Target, the Rho-binding antiterminator from Sodalis: MTMNEEYQPINCDDYDNLELACTRHWVLNLTLRNGETVTGAAREMLSRKRVEYLVIEQAGVSQDIRLDHIASFTHPELGTVVVSAE

Starting design, a 63-residue minibinder: NHNQQFQAEADDIALKIWRLRKRLARALKSGGPDRRDRLKRIIKKIYKIGLDIIRLIAAILNQ

The predicted pose of the binder on its target:
Amino acid sequence: MTMNEEYQPINCDDYDNLELACTRHWVLNLTLRNGETVTGAAREMLSRKRVEYLVIEQAGVSQDIRLDHIASFTHPELGTVVVSAE
Amino acid sequence: NHNQQFQAEADDIALKIWRLRKRLARALKSGGPDRRDRLKRIIKKIYKIGLDIIRLIAAILNQ
């Protein structure tokens, strides 16, 4: 079973908050839709082959996370943002 | 080869522009300080996309 073959763009407000986090270099706590949690510094927003990603860095290690795999993200300035589809 | 990579980069720029159009439409529906903040972030993104386009064209011309 593939987890998600077709990318679903996220809501524009949710995207804007993630981009703000990258601009401000905030550390985010992410909860992914598979239940996994990821904590790291928001670095940039990328797109490849029409899929959008957030680059998170923790302890010098970066990972690219598909935006539609993020269930929620938390920062003191934002509270907890529940990610919805566009 | 390089043409396939250039096309992929162009497609990603197009997605960024598509996202900007959505963000602008959202900003127009907002007001006050929220609208101002949204527009400021959009302006910064336009500048970055412009640099992406310039770099892509330069890479194609130097090929």

The site centres on an acidic helical stretch of the target that carries C12, D13, Y15, D16 and E19. Beside it lie the strand and loop residues from S47 to E52, a loop containing P9 and I10, and the terminal E86. Helix 1 of the starting binder spans the site with D12, L15, W18, R19, K22, R23 and R26, while helix 2 adds salt bridges from R38 and K45. All structures and binding outcomes described here are computed, and none has been measured in an experiment. Each variant is built on the running best, initially the starting design.

## D12P

The binder with D12P is predicted to bind less avidly than the starting design, which is retained. Binder D12 rests against target S47 and R48, hydrogen-bonds to the backbone of R48 and K49, and bonds to S47 through its own backbone. The variant cannot be placed reliably on the target. Proline has no polar side chain and tends to distort helices, either of which could undo this anchor.

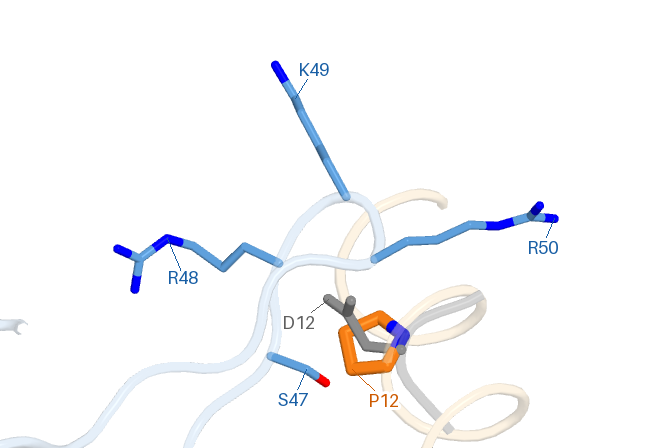
D12P laid onto the earlier design's pose near target S47 to R50, with the old side chain gray, the new one orange and target residues blue. Each close-up shows one of several predicted models, with close polar atoms joined by dashes; a bond that most other predictions lack is treated as absent in the text.

## A8E/D11E/K45Q

The A8E/D11E/K45Q variant is expected to bind far more strongly and becomes the running best. Binder A8 and D11 have no stable partners, whereas E8 grazes target K49 and E11 forms a salt bridge with target R50. On helix 2, Q45 gives up the bridge to target E19, while binder R41 now pairs with target D16 and E19 and lies against L20. Better charge matching at the basic loop and the recruitment of R41 are both plausible causes, but no mutation can be credited individually.

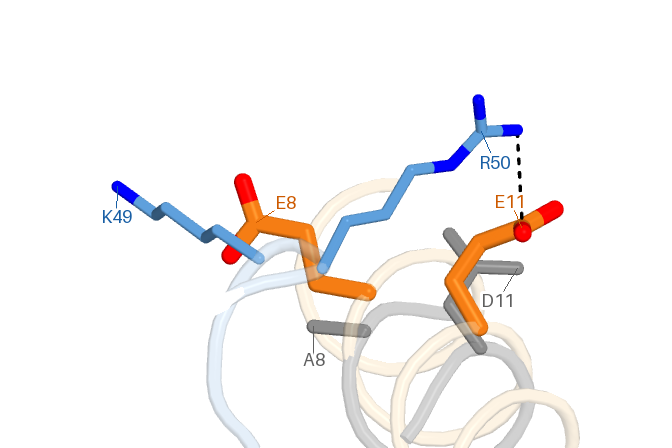
Binder mutations D11E and A8E beside target K49 and R50.

## E8W

Variant E8W, modelled against the target, shows a loss in affinity, so E8 stays. The tryptophan lies against target K49, which the glutamate only brushes, but it removes a negative charge beside a basic loop. Farther away, binder R23 loses contact with target C12 and binder R38 its bridge to target D13. The added packing apparently does not offset these changes.

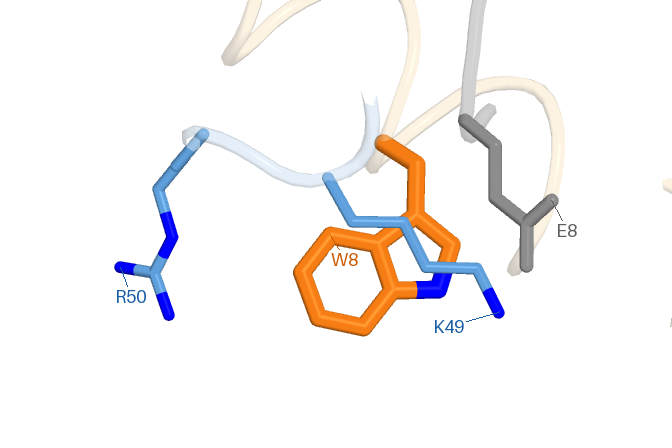
Binder mutation E8W beside target K49 and R50.

## F6N/W18Y

F6N/W18Y, when placed in the running best, shifts predicted binding very unfavorably and is discarded. Binder F6 makes no lasting target contact, while W18 lies against target P9 and E86. The variant has no dependable modelled arrangement. The smaller ring may cover the proline less well, and asparagine may weaken helix 1, but the effects are not separated.

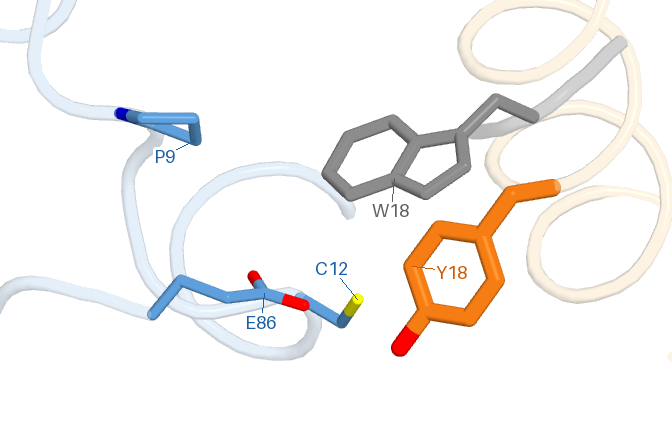
Binder mutation W18Y with target P9, C12 and E86.

## E8D/D12N

With E8D/D12N, the binder is expected to bind more avidly, and both mutations are carried forward. Binder D8, like E8, only skims target K49. Binder N12 keeps the packing against target S47 and R48 and the hydrogen bond to the K49 backbone, and also bonds to the R50 backbone, although binder E11 loses its salt bridge to R50. An amide can donate as well as accept hydrogen bonds, which may suit this exposed backbone.

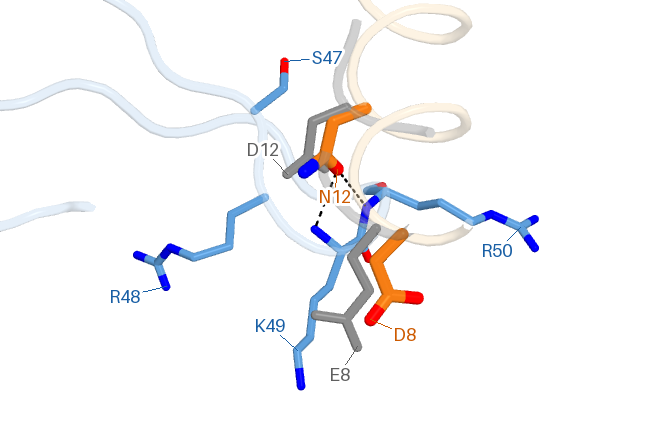
Binder mutations D12N and E8D with target S47, R48, K49 and R50.

## N12D

The N12D variant is predicted to bind far less strongly, so N12 is kept. This reversion isolates position 12 and favors asparagine when binder D8 is present. The local contacts do not explain the difference: aspartate retains the packing on target S47 and R48 and the bonds to the K49 and R50 backbone. Elsewhere, binder K16 loses contact with target S47. One possible cost is that of stripping water from a charged group.

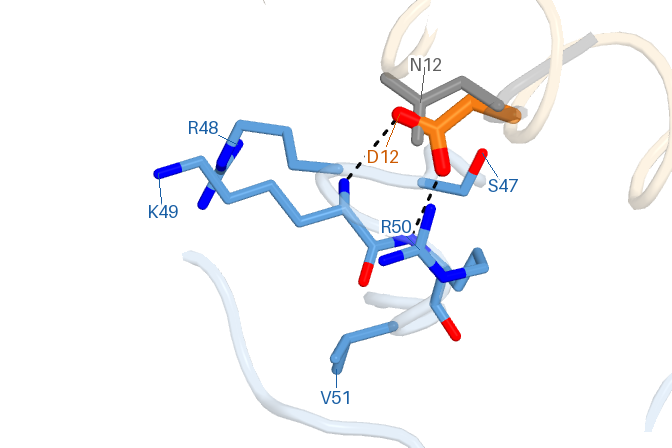
Binder mutation N12D with target residues S47 to V51.

## W18Y/L56I

For W18Y/L56I, the computed result is a large loss in affinity, and neither mutation is kept. Binder Y18 hydrogen-bonds to target E86 but lacks the tryptophan's packing against P9 and E86. Binder K16, K22 and R23 also lose packing on target S47, E86 and C12, respectively. Position 56 has no stable target contact with either side chain. Since F6N/W18Y also fares badly, W18Y is the likelier cause, though it is not tested alone.

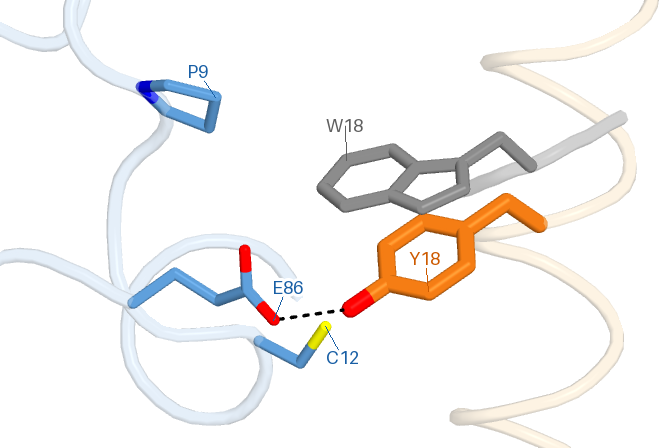
Binder mutation W18Y near target P9, C12 and E86.

## L20A

Introducing L20A favorably shifts predicted binding, and this variant becomes the running best. Neither leucine nor alanine at this helix 1 position holds a contact with the target. The visible change is at binder N12, which now hydrogen-bonds to the backbone of target R48 instead of K49 and R50, and no longer packs against R48. The benefit seems indirect, perhaps a small adjustment in how the helix sits, and the contacts do not establish its cause.

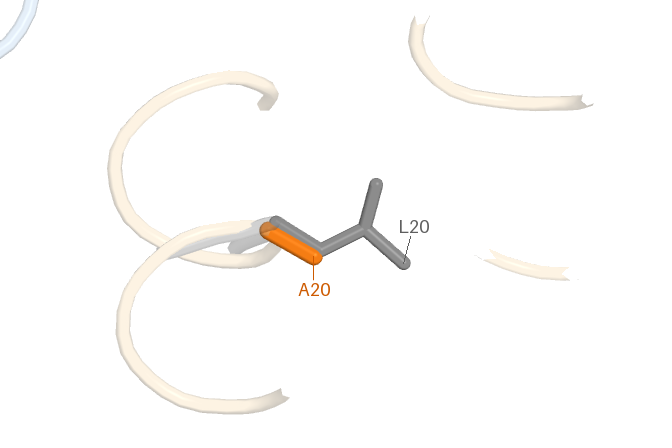
Binder mutation L20A, with no target residue near enough to be drawn.

## R19A/R26F

The binder with R19A/R26F is predicted to bind far less avidly than the running best, which stands. Binder R19 hydrogen-bonds to the backbone of target I10, lies against Y15 and pairs with E52, while binder R26 packs and pairs with target D13. No trustworthy complex emerges for the variant. Neither replacement can make these polar interactions, so the loss probably reflects a poorer match to the acidic surface, with each mutation's share unknown.

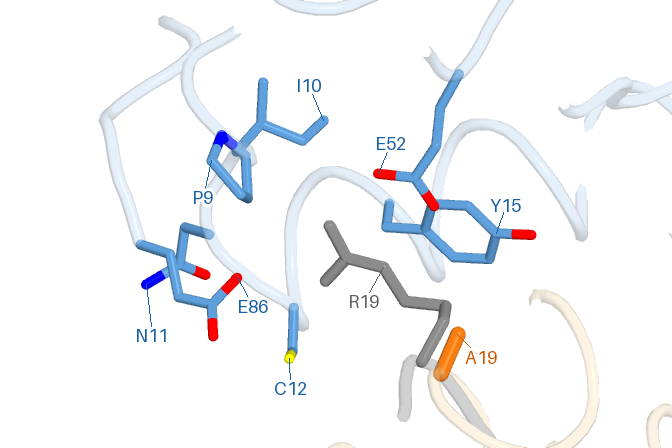
Binder mutation R19A with target residues including I10, Y15 and E52.

## R19M/K22R

The R19M/K22R variant is expected to bind much less strongly and is set aside. Binder M19 packs against target C12 and Y15 but forfeits the bond to I10 and the bridge to E52. Binder R22 reproduces the lysine's contacts with target C12 and E86. Elsewhere, binder R38 gains a bridge to target D16, and binder R23 leaves target C12. The pattern suggests that nonpolar packing cannot replace the charged tip of R19, although K22R may contribute.

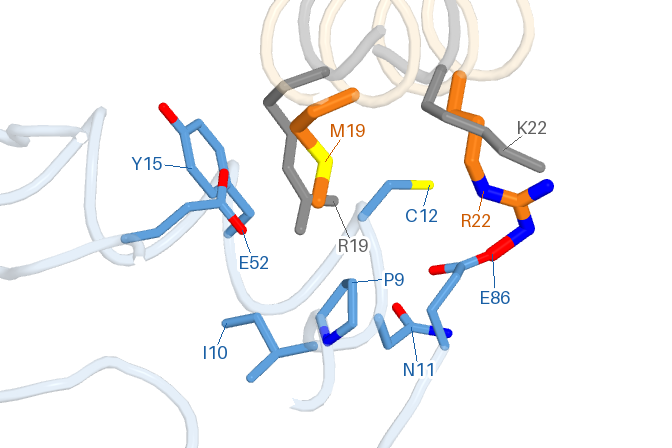
Binder mutations R19M and K22R with target residues including I10, C12, Y15, E52 and E86.

## W18V/R41Y

Variant W18V/R41Y, modelled against the target, shows a large loss in affinity and is not retained. In the running best, W18 covers target P9 and E86, and R41 pairs with target D16 and E19 while lying along E19, L20 and T23. The variant's placement is too uncertain to assign contacts. Valine offers much less surface than tryptophan and tyrosine lacks arginine's charge, so either could be responsible.

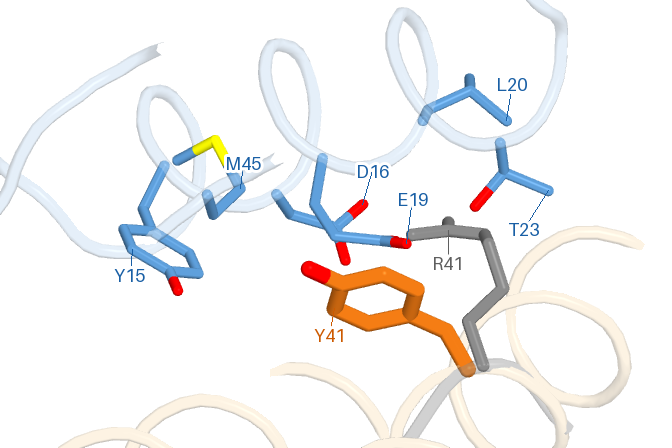
R41Y laid onto the earlier design's pose, with target residues including D16, E19, L20 and T23.

## D37K

D37K, when placed in the running best, shifts computed binding sharply for the worse, so D37 stays. This helix 2 aspartate forms a salt bridge with target R24, whereas lysine finds no stable partner and may be repelled. Contacts also rearrange along helix 1: binder N12 moves its backbone bond from target R48 to K49, and binder K22 and R23 leave target C12. Even on a largely acidic site, the local charge appears to matter.

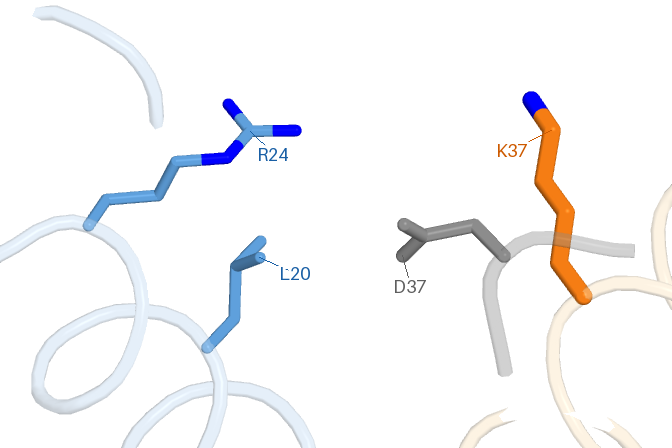
Binder mutation D37K beside target L20 and R24.

## N12Q

The binder with N12Q is expected to bind far less avidly, and N12 is retained. The asparagine sits against target S47 and hydrogen-bonds to that residue and to the R48 backbone. With glutamine, no well-defined binding arrangement is found. Because the amide is preserved, the likely problem is the extra methylene, which adds flexibility and may carry the group past its partners.

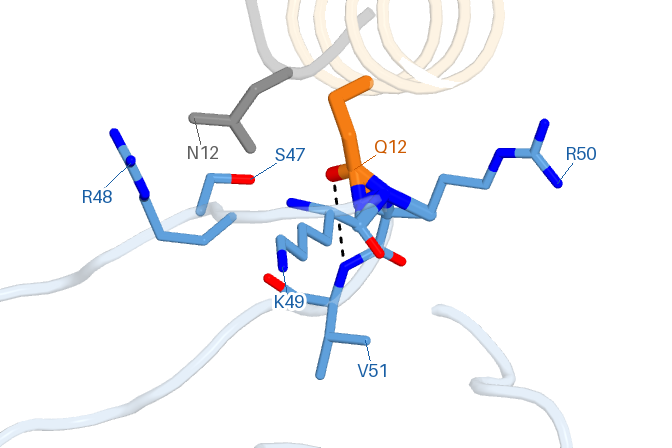
Binder mutation N12Q with target residues S47 to V51.

## L15W/R41L

The L15W/R41L variant is predicted to bind far less strongly and is dropped. Binder L15 rests on target R50 and E52, while W15 keeps R50 and exchanges E52 for P9. Binder L41 only grazes target D16, E19 and T23, without the arginine's salt bridges. The bridge from binder D37 to target R24 and some helix 1 packing also disappear, although binder R38 picks up target D16. Lost charge at position 41 is a plausible cause, but the bulk of W15 cannot be excluded.

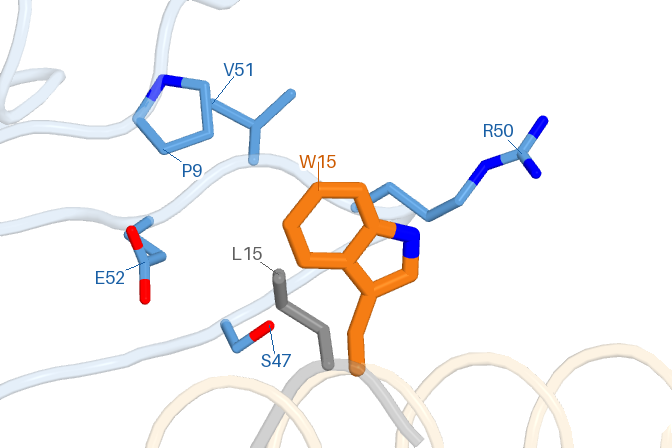
Binder mutation L15W with target P9, S47, R50, V51 and E52.

## K22H

For K22H, the computed result is a loss in affinity, leaving the running best unchanged. Binder K22 touches target C12 and both packs and pairs with E86. Histidine, shorter and mostly neutral, keeps only C12. New packing by binder N12 on target R48 and binder R26 on target C12 apparently does not make up for the missing salt bridge.

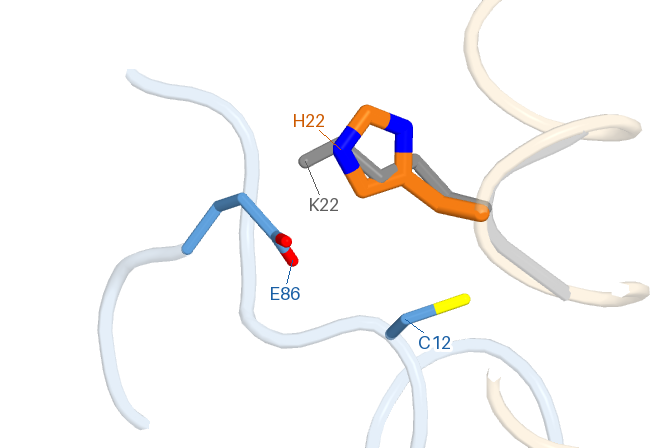
Binder mutation K22H beside target C12 and E86.

## K22Y

Introducing K22Y unfavorably shifts predicted binding, so K22 remains. Tyrosine also lies against target C12 without engaging E86, and binder R26 loses its packing on target D13. Together with K22H, this suggests that a ring can supply the C12 contact, but that holding E86 calls for a flexible, positively charged side chain.

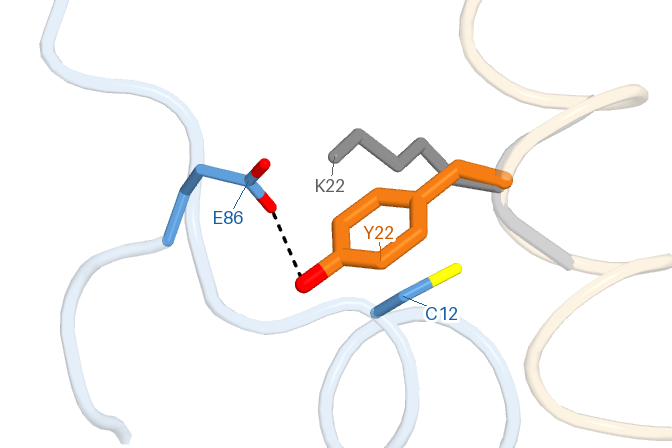
Binder mutation K22Y beside target C12 and E86.

## R41F

The binder with R41F is predicted to bind far less avidly than the running best and is not adopted. Binder F41 merely brushes target D16, losing the bridges to D16 and E19 and the packing along the target helix. Among other changes, binder D37 parts from target R24 and binder R23 stops packing on target E19. This single mutation isolates position 41 and agrees with the tyrosine and leucine variants: arginine's charge and reach seem more useful here than nonpolar bulk.

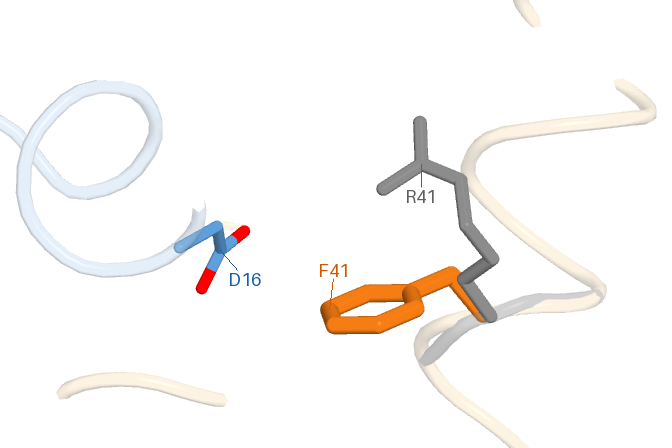
R41F beside target D16, with the old binder laid onto the new pose.

## Overall best design

The best design carries A8D/D11E/D12N/L20A/K45Q relative to the start. It is predicted to bind far more strongly than the starting design, and its interface is modelled with confidence.

Final sequence: NHNQQFQDEAENIALKIWRARKRLARALKSGGPDRRDRLKRIIKQIYKIGLDIIRLIAAILNQ

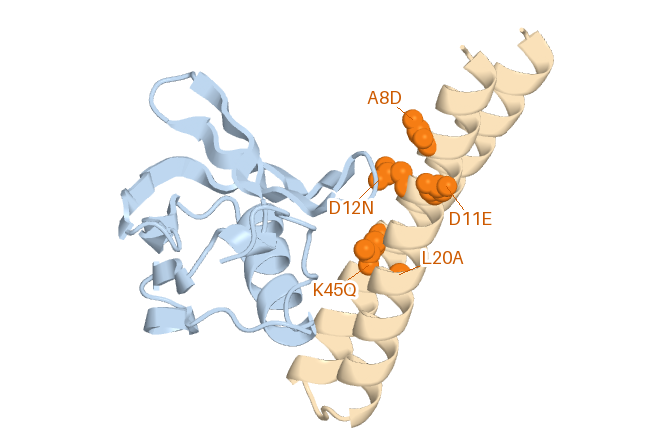
The whole final complex, with the target pale blue, the binder pale orange and side chains that differ from the start as orange spheres.

## What the target wants from a binder

The predictions favor long, positively charged side chains facing the target's acidic residues. On helix 1, binder R19 pairs with target E52, K22 with E86, R23 with D16 and E19, and R26 with D13. On helix 2, binder R38 pairs with target D13, and R41 with D16 and E19. Single mutations support K22 and R41 directly. R19 and R26 are changed only in combinations, and the case for R23 and R38 rests on contacts alone.

Around this core, the favored chemistry changes with the local surface. Binder position 37 suits an acid facing target R24, and position 12 suits the short, neutral amide of asparagine against target S47 and R48. Acidic residues at binder positions 8 and 11, near target K49 and R50, accompany the predicted gains. Binder W18 provides a broad ring over target P9 and E86, and binder L15 a compact nonpolar contact with target R50 and E52, though neither is varied alone. Away from direct contact, alanine is preferred to leucine at binder position 20.

The predictions disfavor proline, glutamine or aspartate at binder position 12, tryptophan at 8, lysine at 37, and aromatic replacements at 22 or 41. Every variant that removes binder W18, R19 or R41 also has much weaker predicted binding.